# Fitting a nanobody to a Streptomyces DUF2442 protein

How can one binder suit a surface where nonpolar side chains sit beside acids, bases and exposed backbone? This site on a DUF2442 domain-containing protein from Streptomyces mixes them all across strand, helix and loop. Burying its nonpolar groups is generally favorable, but polar groups that lose their water need new partners.

The target sequence, which may be one domain of the protein: MEHAPILVQRISPAGGRRVVIRIRGVDTVLGVAFSDADLIEFLRRIEIPDPDELVLGDSEVIAWQGGRPHQYE

The starting nanobody (VHH): QWQLVESGGGLVQAGGSLRLSCTASGFTFSEYTMGWYRQTAGNEREWVAFISIFGSPNYADSVKGRFTISRDNAKNTVYLQMNSLKPEDTAVYYCAAKTVYELEPSHWGQGTPVTVSS

A model of the two together, with the target as the first chain:
Amino acid sequence: MEHAPILVQRISPAGGRRVVIRIRGVDTVLGVAFSDADLIEFLRRIEIPDPDELVLGDSEVIAWQGGRPHQYE
Amino acid sequence: QWQLVESGGGLVQAGGSLRLSCTASGFTFSEYTMGWYRQTAGNEREWVAFISIFGSPNYADSVKGRFTISRDNAKNTVYLQMNSLKPEDTAVYYCAAKTVYELEPSHWGQGTPVTVSS
Repeated sequence: MEHAPILVQRISPAGGRRVVIRIRGVDTVLGVAFSDADLIEFLRRIEIPDPDELVLGDSEVIAWQGGRPHQYE
Repeated sequence: QWQLVESGGGLVQAGGSLRLSCTASGFTFSEYTMGWYRQTAGNEREWVAFISIFGSPNYADSVKGRFTISRDNAKNTVYLQMNSLKPEDTAVYYCAAKTVYELEPSHWGQGTPVTVSS
């Protein structure tokens, strides 16, 4: 978790979760996801291979920071 | 200068349906999360629905199963199909837009009134 490159931050009060990619200690915000479909497309936009398999397969490269995985509200 | 123009509001009997439209100009529509808020007199605006830039919808609990949000990026238009309307849905409905980085909308329409009579 500490070293996971894809961070899905805790659920915002208005719903949704900020998605961040961490590369060499630098965080880049991809956007606020409101569903697994949003998360998958954010990852696809930055050319992560097979992002649906990563998200739906609960890959360890995705750290869910608070709440349960796959929950956005 | 950006613009959001709502249409489709009006008077409808309880149990009826309305379809709201919002046409956008002056910004790159496909890069904005689009949504609808509503407001009754003397109250704060409340969130109704958002649709992400990828087409993923999200709804307030009070409208789930009755309202459907959709978008047509070719027409710069977002829609709200409102079914099984109740008197409690009576409000002014506002189109709203935000970037993927914003938590709150930065672009607002003028509002379109919806009245649901019993």

Every structure and every effect on binding described here is a computational prediction, not an experimental measurement. Numbering runs sequentially along each chain and follows no antibody scheme. Each variant adds mutations to the incumbent, the best binder so far, which is initially the starting nanobody.

1. What follows from V to P at position 100 and E to G at position 102, both in CDR3? V100 rests against target G31 and F42 and shares a backbone hydrogen bond with V32, while E102 has no steady contact. The calculation disfavors the pair, and no reliable pose emerges. Proline lacks an amide hydrogen and may disrupt the backbone pairing, though glycine could also loosen the loop.

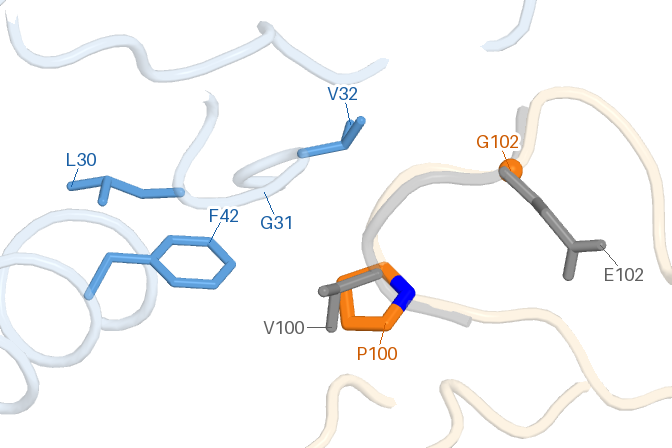
V to P at position 100 and E to G at position 102 are overlaid on the earlier pose near target V32 and F42, with old side chains gray, new ones orange and target residues blue. Only one of the repeated predictions is pictured each time, with dashes for its possible hydrogen bonds; the text follows the consensus of the predictions, so the two can differ.

2. How does L to E at position 103 fare, given that this CDR3 leucine touches target S12 and V32? Predicted binding is about unchanged, and the incumbent stays. The glutamate forms a salt bridge with target R18, which may repay the lost packing.

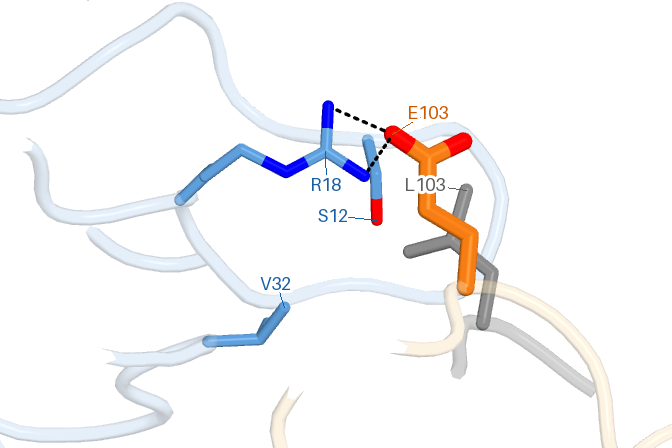
L to E at position 103 is shown with target S12, R18 and V32.

3. In CDR2, what comes of F to N at position 54 with S to M at position 56? F54 lies on target helix residues D38, E41, F42 and R45, and S56 hydrogen-bonds to target S35. The change is expected to hurt. The pose is uncertain, but losing either the broad ring or the hydroxyl could be responsible.

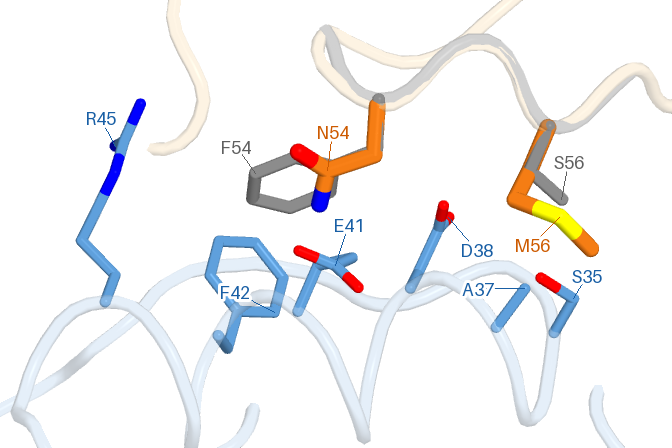
F to N at position 54 and S to M at position 56 are overlaid on the earlier pose near target S35, D38 and F42.

4. What about S to G at position 52 and I to D at position 53? In CDR2, S52 hydrogen-bonds to target D38, and I53 grazes target R45. This variant is disfavored by the calculation and cannot be placed reliably. Removing a partner for D38 while adding negative charge nearby may suit the helix poorly.

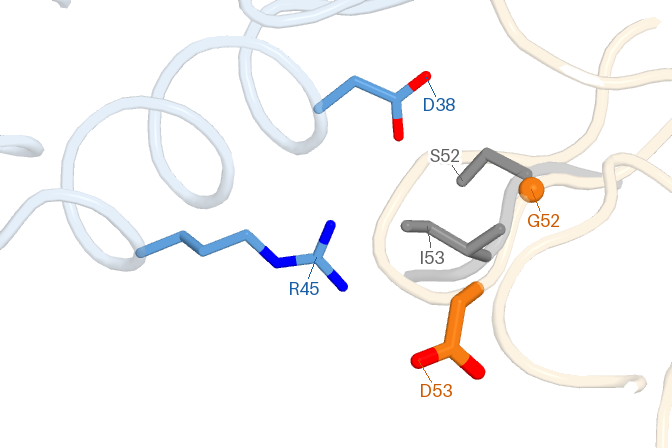
S to G at position 52 and I to D at position 53 are overlaid on the earlier pose near target D38 and R45.

5. What happens with E to R at position 31 and V to E at position 100? E31 in CDR1 has no steady contact, while V100 meets target G31, V32 and F42. Together the mutations are expected to hurt. No dependable pose shows why, though the new arginine might repel target R45.

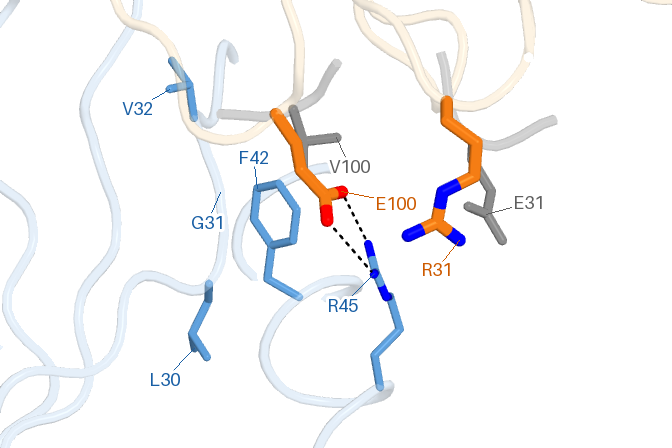
E to R at position 31 and V to E at position 100 appear with target V32, F42 and R45.

6. How does CDR3 take Y to V at position 101 with L to Q at position 103? Y101 touches target V29, and L103 touches target S12 and V32. The calculation disfavors the variant and leaves its placement unsettled. Reduced nonpolar cover for the target strand is a plausible cause.

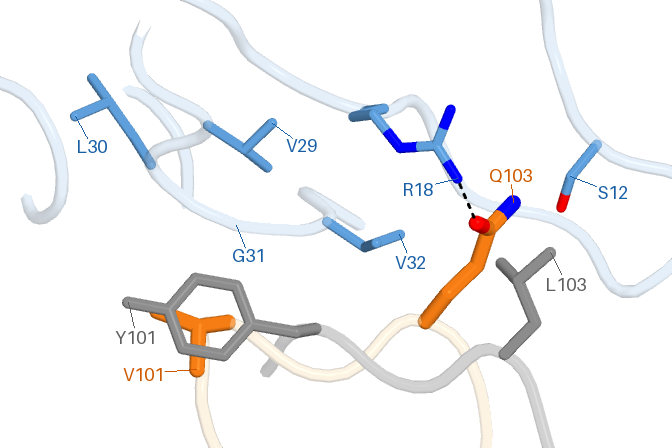
Y to V at position 101 and L to Q at position 103 appear with target S12, V29 and V32.

7. What if Y to L at position 32 accompanies V to E at position 100? Binder Y32 in CDR1 has no steady contact, and V100 meets target G31, V32 and F42. The calculation is roughly indifferent, so the starting design remains the incumbent. E100 keeps the backbone bond and gains a salt bridge to target R45. Binder W47 and F50 reach target A14, and S56 bonds to target D38. These gains may merely offset the valine's lost packing.

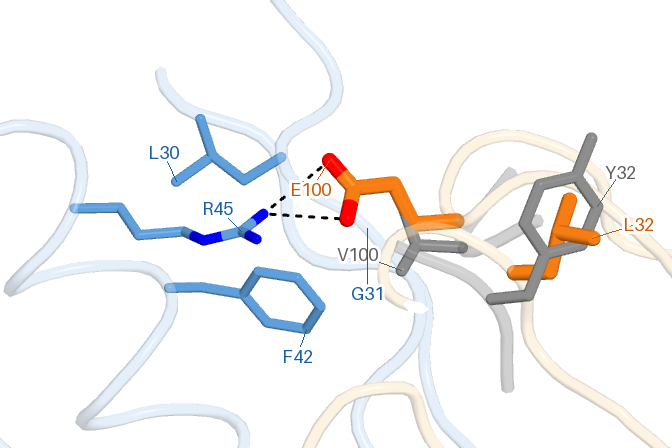
Y to L at position 32 and V to E at position 100 appear with target G31, F42 and R45.

8. What is the effect of N to H at position 58 and Y to E at position 101? N58 in CDR2 leans on target F34, and Y101 on target V29. The pair is expected to hurt, and its pose is unresolved. Glutamate may be a poor neighbor for valine, but the histidine could also contribute.

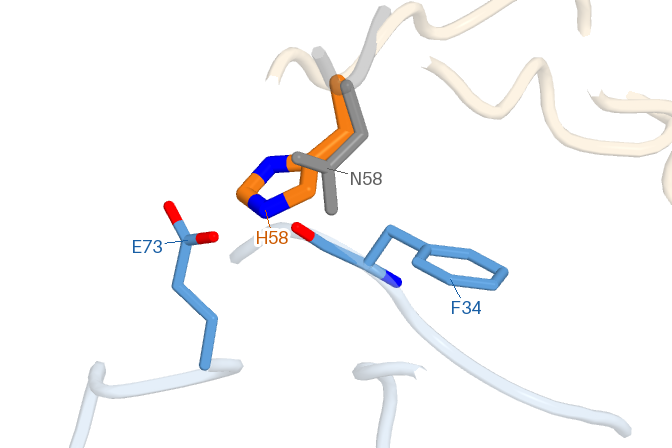
N to H at position 58 is shown with target F34 and E73.

9. What does S to Y at position 56 do, where the serine hydrogen-bonds to target S35? The mutation is disfavored by the calculation, with no trustworthy pose. As with methionine earlier, the side chain may be too large for a close polar contact.

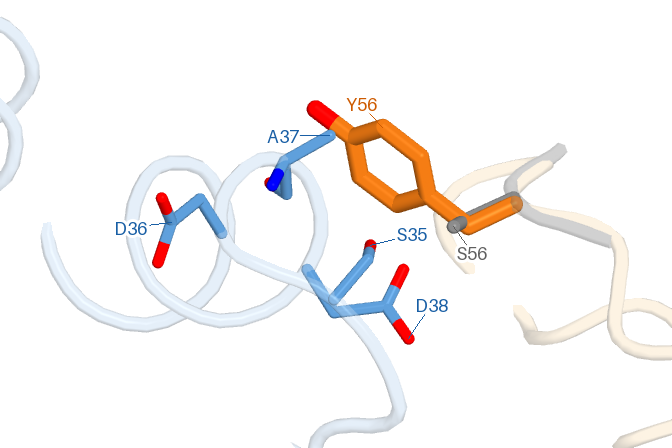
S to Y at position 56 is overlaid on the earlier pose near target S35 and D38.

10. How does N to I at position 58 combine with V to E at position 100? N58 touches target F34, and V100 meets target G31, V32 and F42. The calculation strongly favors this variant, which becomes the incumbent. I58 nestles against target G15, F34 and E73, while E100 hydrogen-bonds to the backbone of target V32. Binder W47 and F50 gain contact with target A14, and S52 with F34. Since E100 brought no gain in two other pairings, isoleucine's nonpolar packing is the likelier cause, although it is not tested alone.

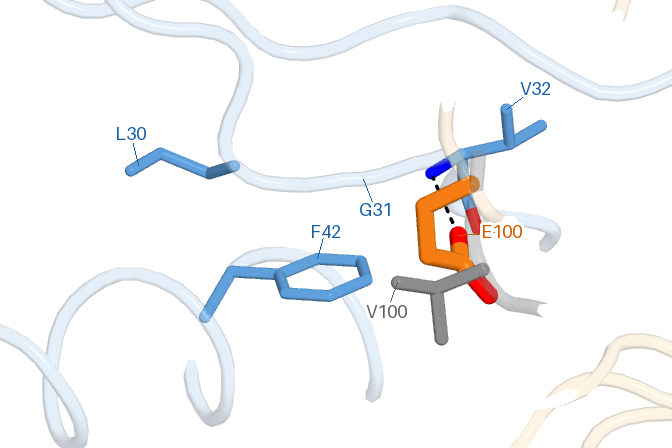
V to E at position 100 is shown with target L30, G31, V32 and F42.

11. With I58 and E100 carried forward, what does L to E at position 103 do? The leucine now only brushes target R18. The mutation is expected neither to help nor to hurt much, and is not kept. The salt bridge to R18 forms again, perhaps earning only what it costs to strip water from the charges.

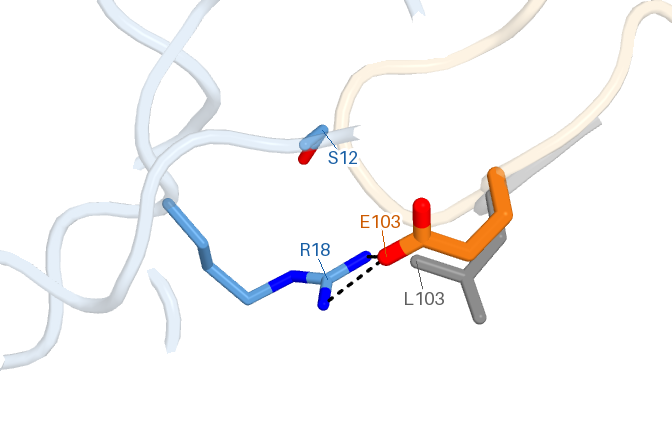
L to E at position 103 is shown with target S12 and R18.

12. What results from I to W at position 51 and I to F at position 58? In CDR2, I51 grazes target F34, while I58 contacts target G15, F34 and E73. The pair is expected to hurt badly and yields no reliable pose. Either ring might crowd the fit around F34.

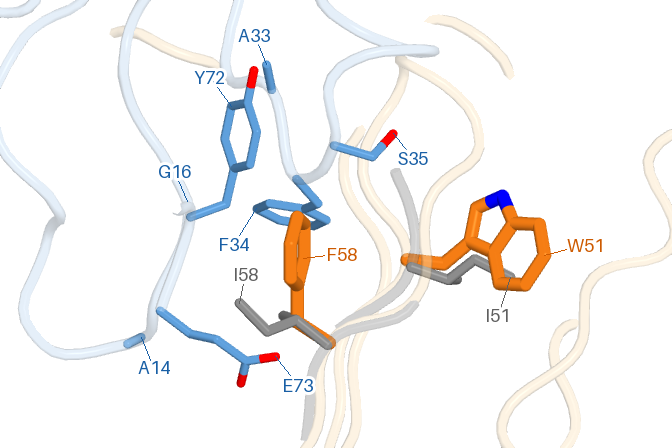
I to W at position 51 and I to F at position 58 are overlaid on the earlier pose near target F34 and E73.

13. And I to V at position 51 with S to F at position 52? I51 skims target F34, while S52 sits against that ring and bonds to target D38. The calculation strongly disfavors the variant and cannot place it confidently. Replacing a small hydrogen-bonding residue with a bulky ring seems the likelier problem.

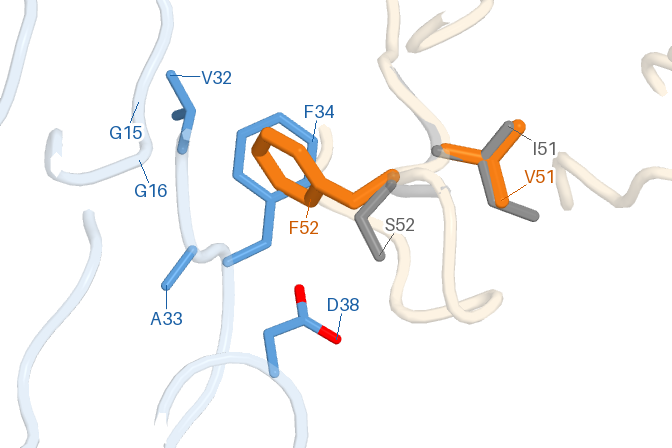
I to V at position 51 and S to F at position 52 are overlaid on the earlier pose near target F34 and D38.

14. How do F to E at position 54 and Y to M at position 101 fare? F54 covers the target helix, while Y101 touches target V29 and makes a backbone hydrogen bond with target R18. The mutations are expected to hurt greatly. The pose is unclear, but a glutamate beside target D38 and E41 would plausibly be repelled.

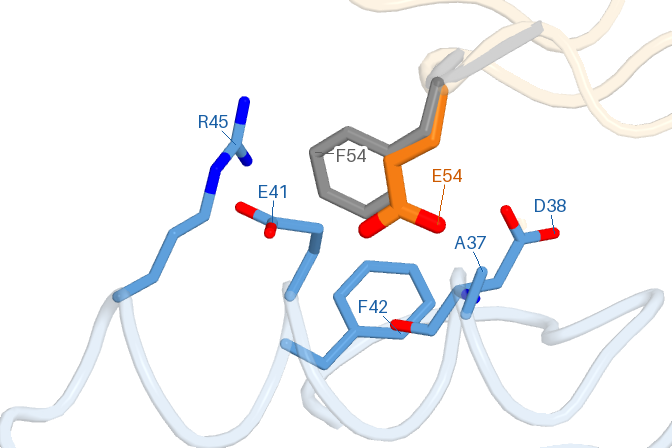
F to E at position 54 is overlaid on the earlier pose near target D38, E41, F42 and R45.

15. What does I to Y at position 51 do, given the isoleucine's slight contact with target F34? It is strongly disfavored by the calculation. Tyrosine also just grazes F34. Elsewhere, binder F50 leaves target A14, W47 bonds to the backbone of target P13, and E100 shifts its bond with target V32 and pairs with R45. These contacts do not explain the loss, which may reflect strain within the nanobody.

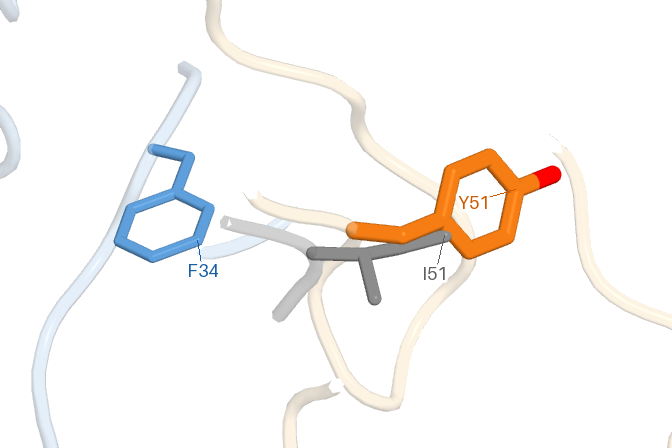
I to Y at position 51 is shown with target F34.

16. What follows from I to N at position 58 with E to Q at position 100? I58 contacts target G15, F34 and E73, and E100 bonds to target V32. The combination is expected to hurt considerably. Q100 hydrogen-bonds to target L30, V32 and R45 and touches G31 and F42, but N58 retains only F34, and binder F50 and S52 lose packing. With glutamine so well connected, losing the isoleucine is the more probable cause.

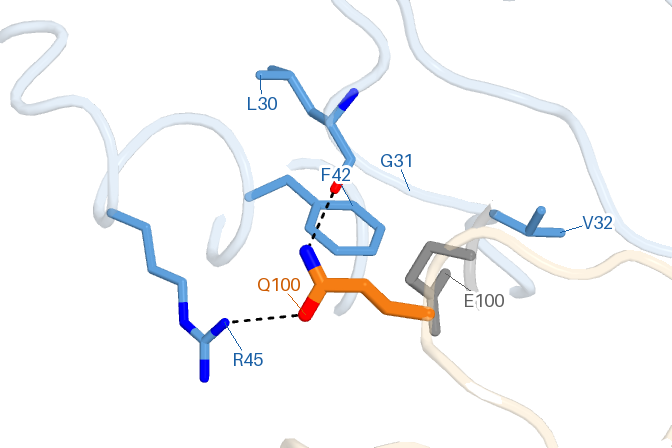
E to Q at position 100 is shown with target L30, V32, F42 and R45.

17. What does E to W at position 102 bring, when the glutamate hardly reaches target R18? The calculation disfavors it heavily and finds no dependable pose. The slight original contact explains little, but tryptophan may reshape CDR3 or remove a useful attraction to R18.

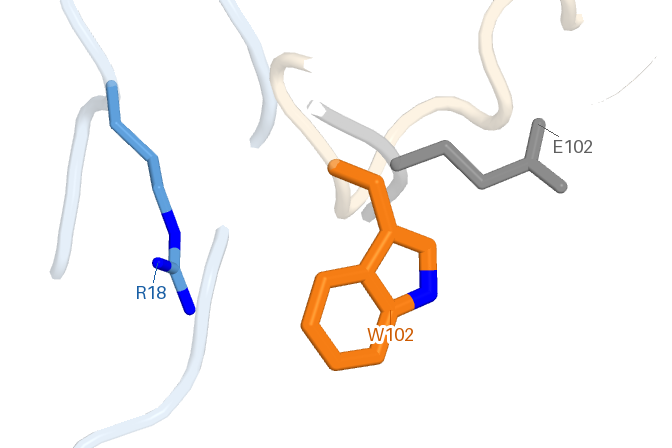
E to W at position 102 is shown with target R18.

18. What does F to N at position 54 do alone, where the ring spans target D38, E41, F42 and R45? It is expected to hurt severely, and the pose becomes uncertain. This isolates the importance of F54, probably because asparagine cannot cover F42 and the carbon stems of its charged neighbors.

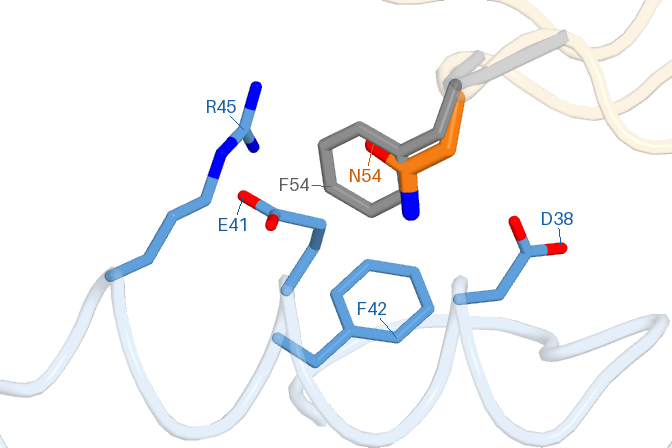
F to N at position 54 is overlaid on the earlier pose near target D38, E41, F42 and R45.

19. What comes of E to Y at position 100, where the glutamate bonds to the backbone of target V32? Strongly favored by the calculation, this variant becomes the incumbent. Y100 lies against target L30, G31 and F42 and pairs backbone to backbone with V32. Binder L103 regains target V32, while F50 loses target A14 and Y101 loses target R18 and V29. The ring probably covers this largely nonpolar patch without the cost of burying a charge.

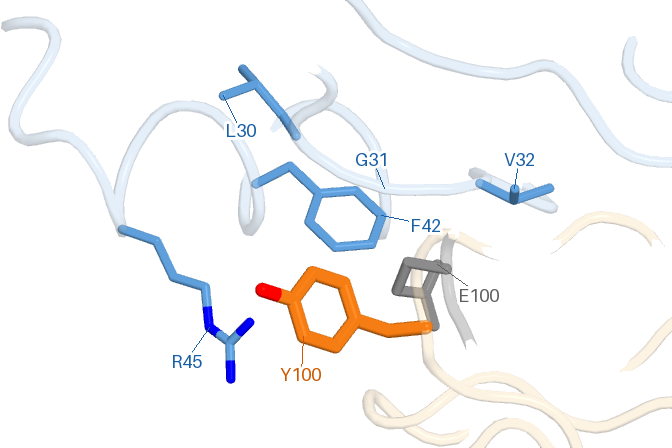
E to Y at position 100 is shown with target L30, G31, V32 and F42.

The best design overall carries N to I at position 58 and V to Y at position 100. The calculation favors it far above the start and models its interface confidently.

Its sequence: QWQLVESGGGLVQAGGSLRLSCTASGFTFSEYTMGWYRQTAGNEREWVAFISIFGSPIYADSVKGRFTISRDNAKNTVYLQMNSLKPEDTAVYYCAAKTYYELEPSHWGQGTPVTVSS

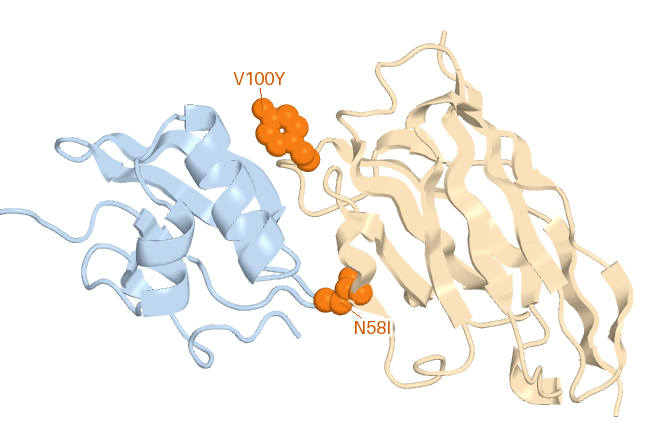
The final complex shows the target in pale blue and the binder in pale orange, with side chains that differ from the start as orange spheres.

Against this target, the predictions favor three packing residues on the binder: phenylalanine at 54 on the target helix, tyrosine at 100 over target L30, G31 and F42, and, on evidence from paired mutations, isoleucine at 58 beside target F34. Position 100 also pairs its backbone with target V32. Small hydroxyl side chains at 52 and 56 appear to suit target D38 and S35. Salt bridges from binder E31 to target R45 and binder K64 to target E73 appear in the final model, though neither is tested alone.

The predictions argue against polar replacements at 54 and large aromatic rings at 51, 56 or 102. Rings at 52 or 58 and proline at 100 are also suspect, though tried only in pairs. Adding a salt bridge at 103 brings no clear predicted gain, and the favored designs instead extend nonpolar packing while keeping the hydrogen bonds beside it.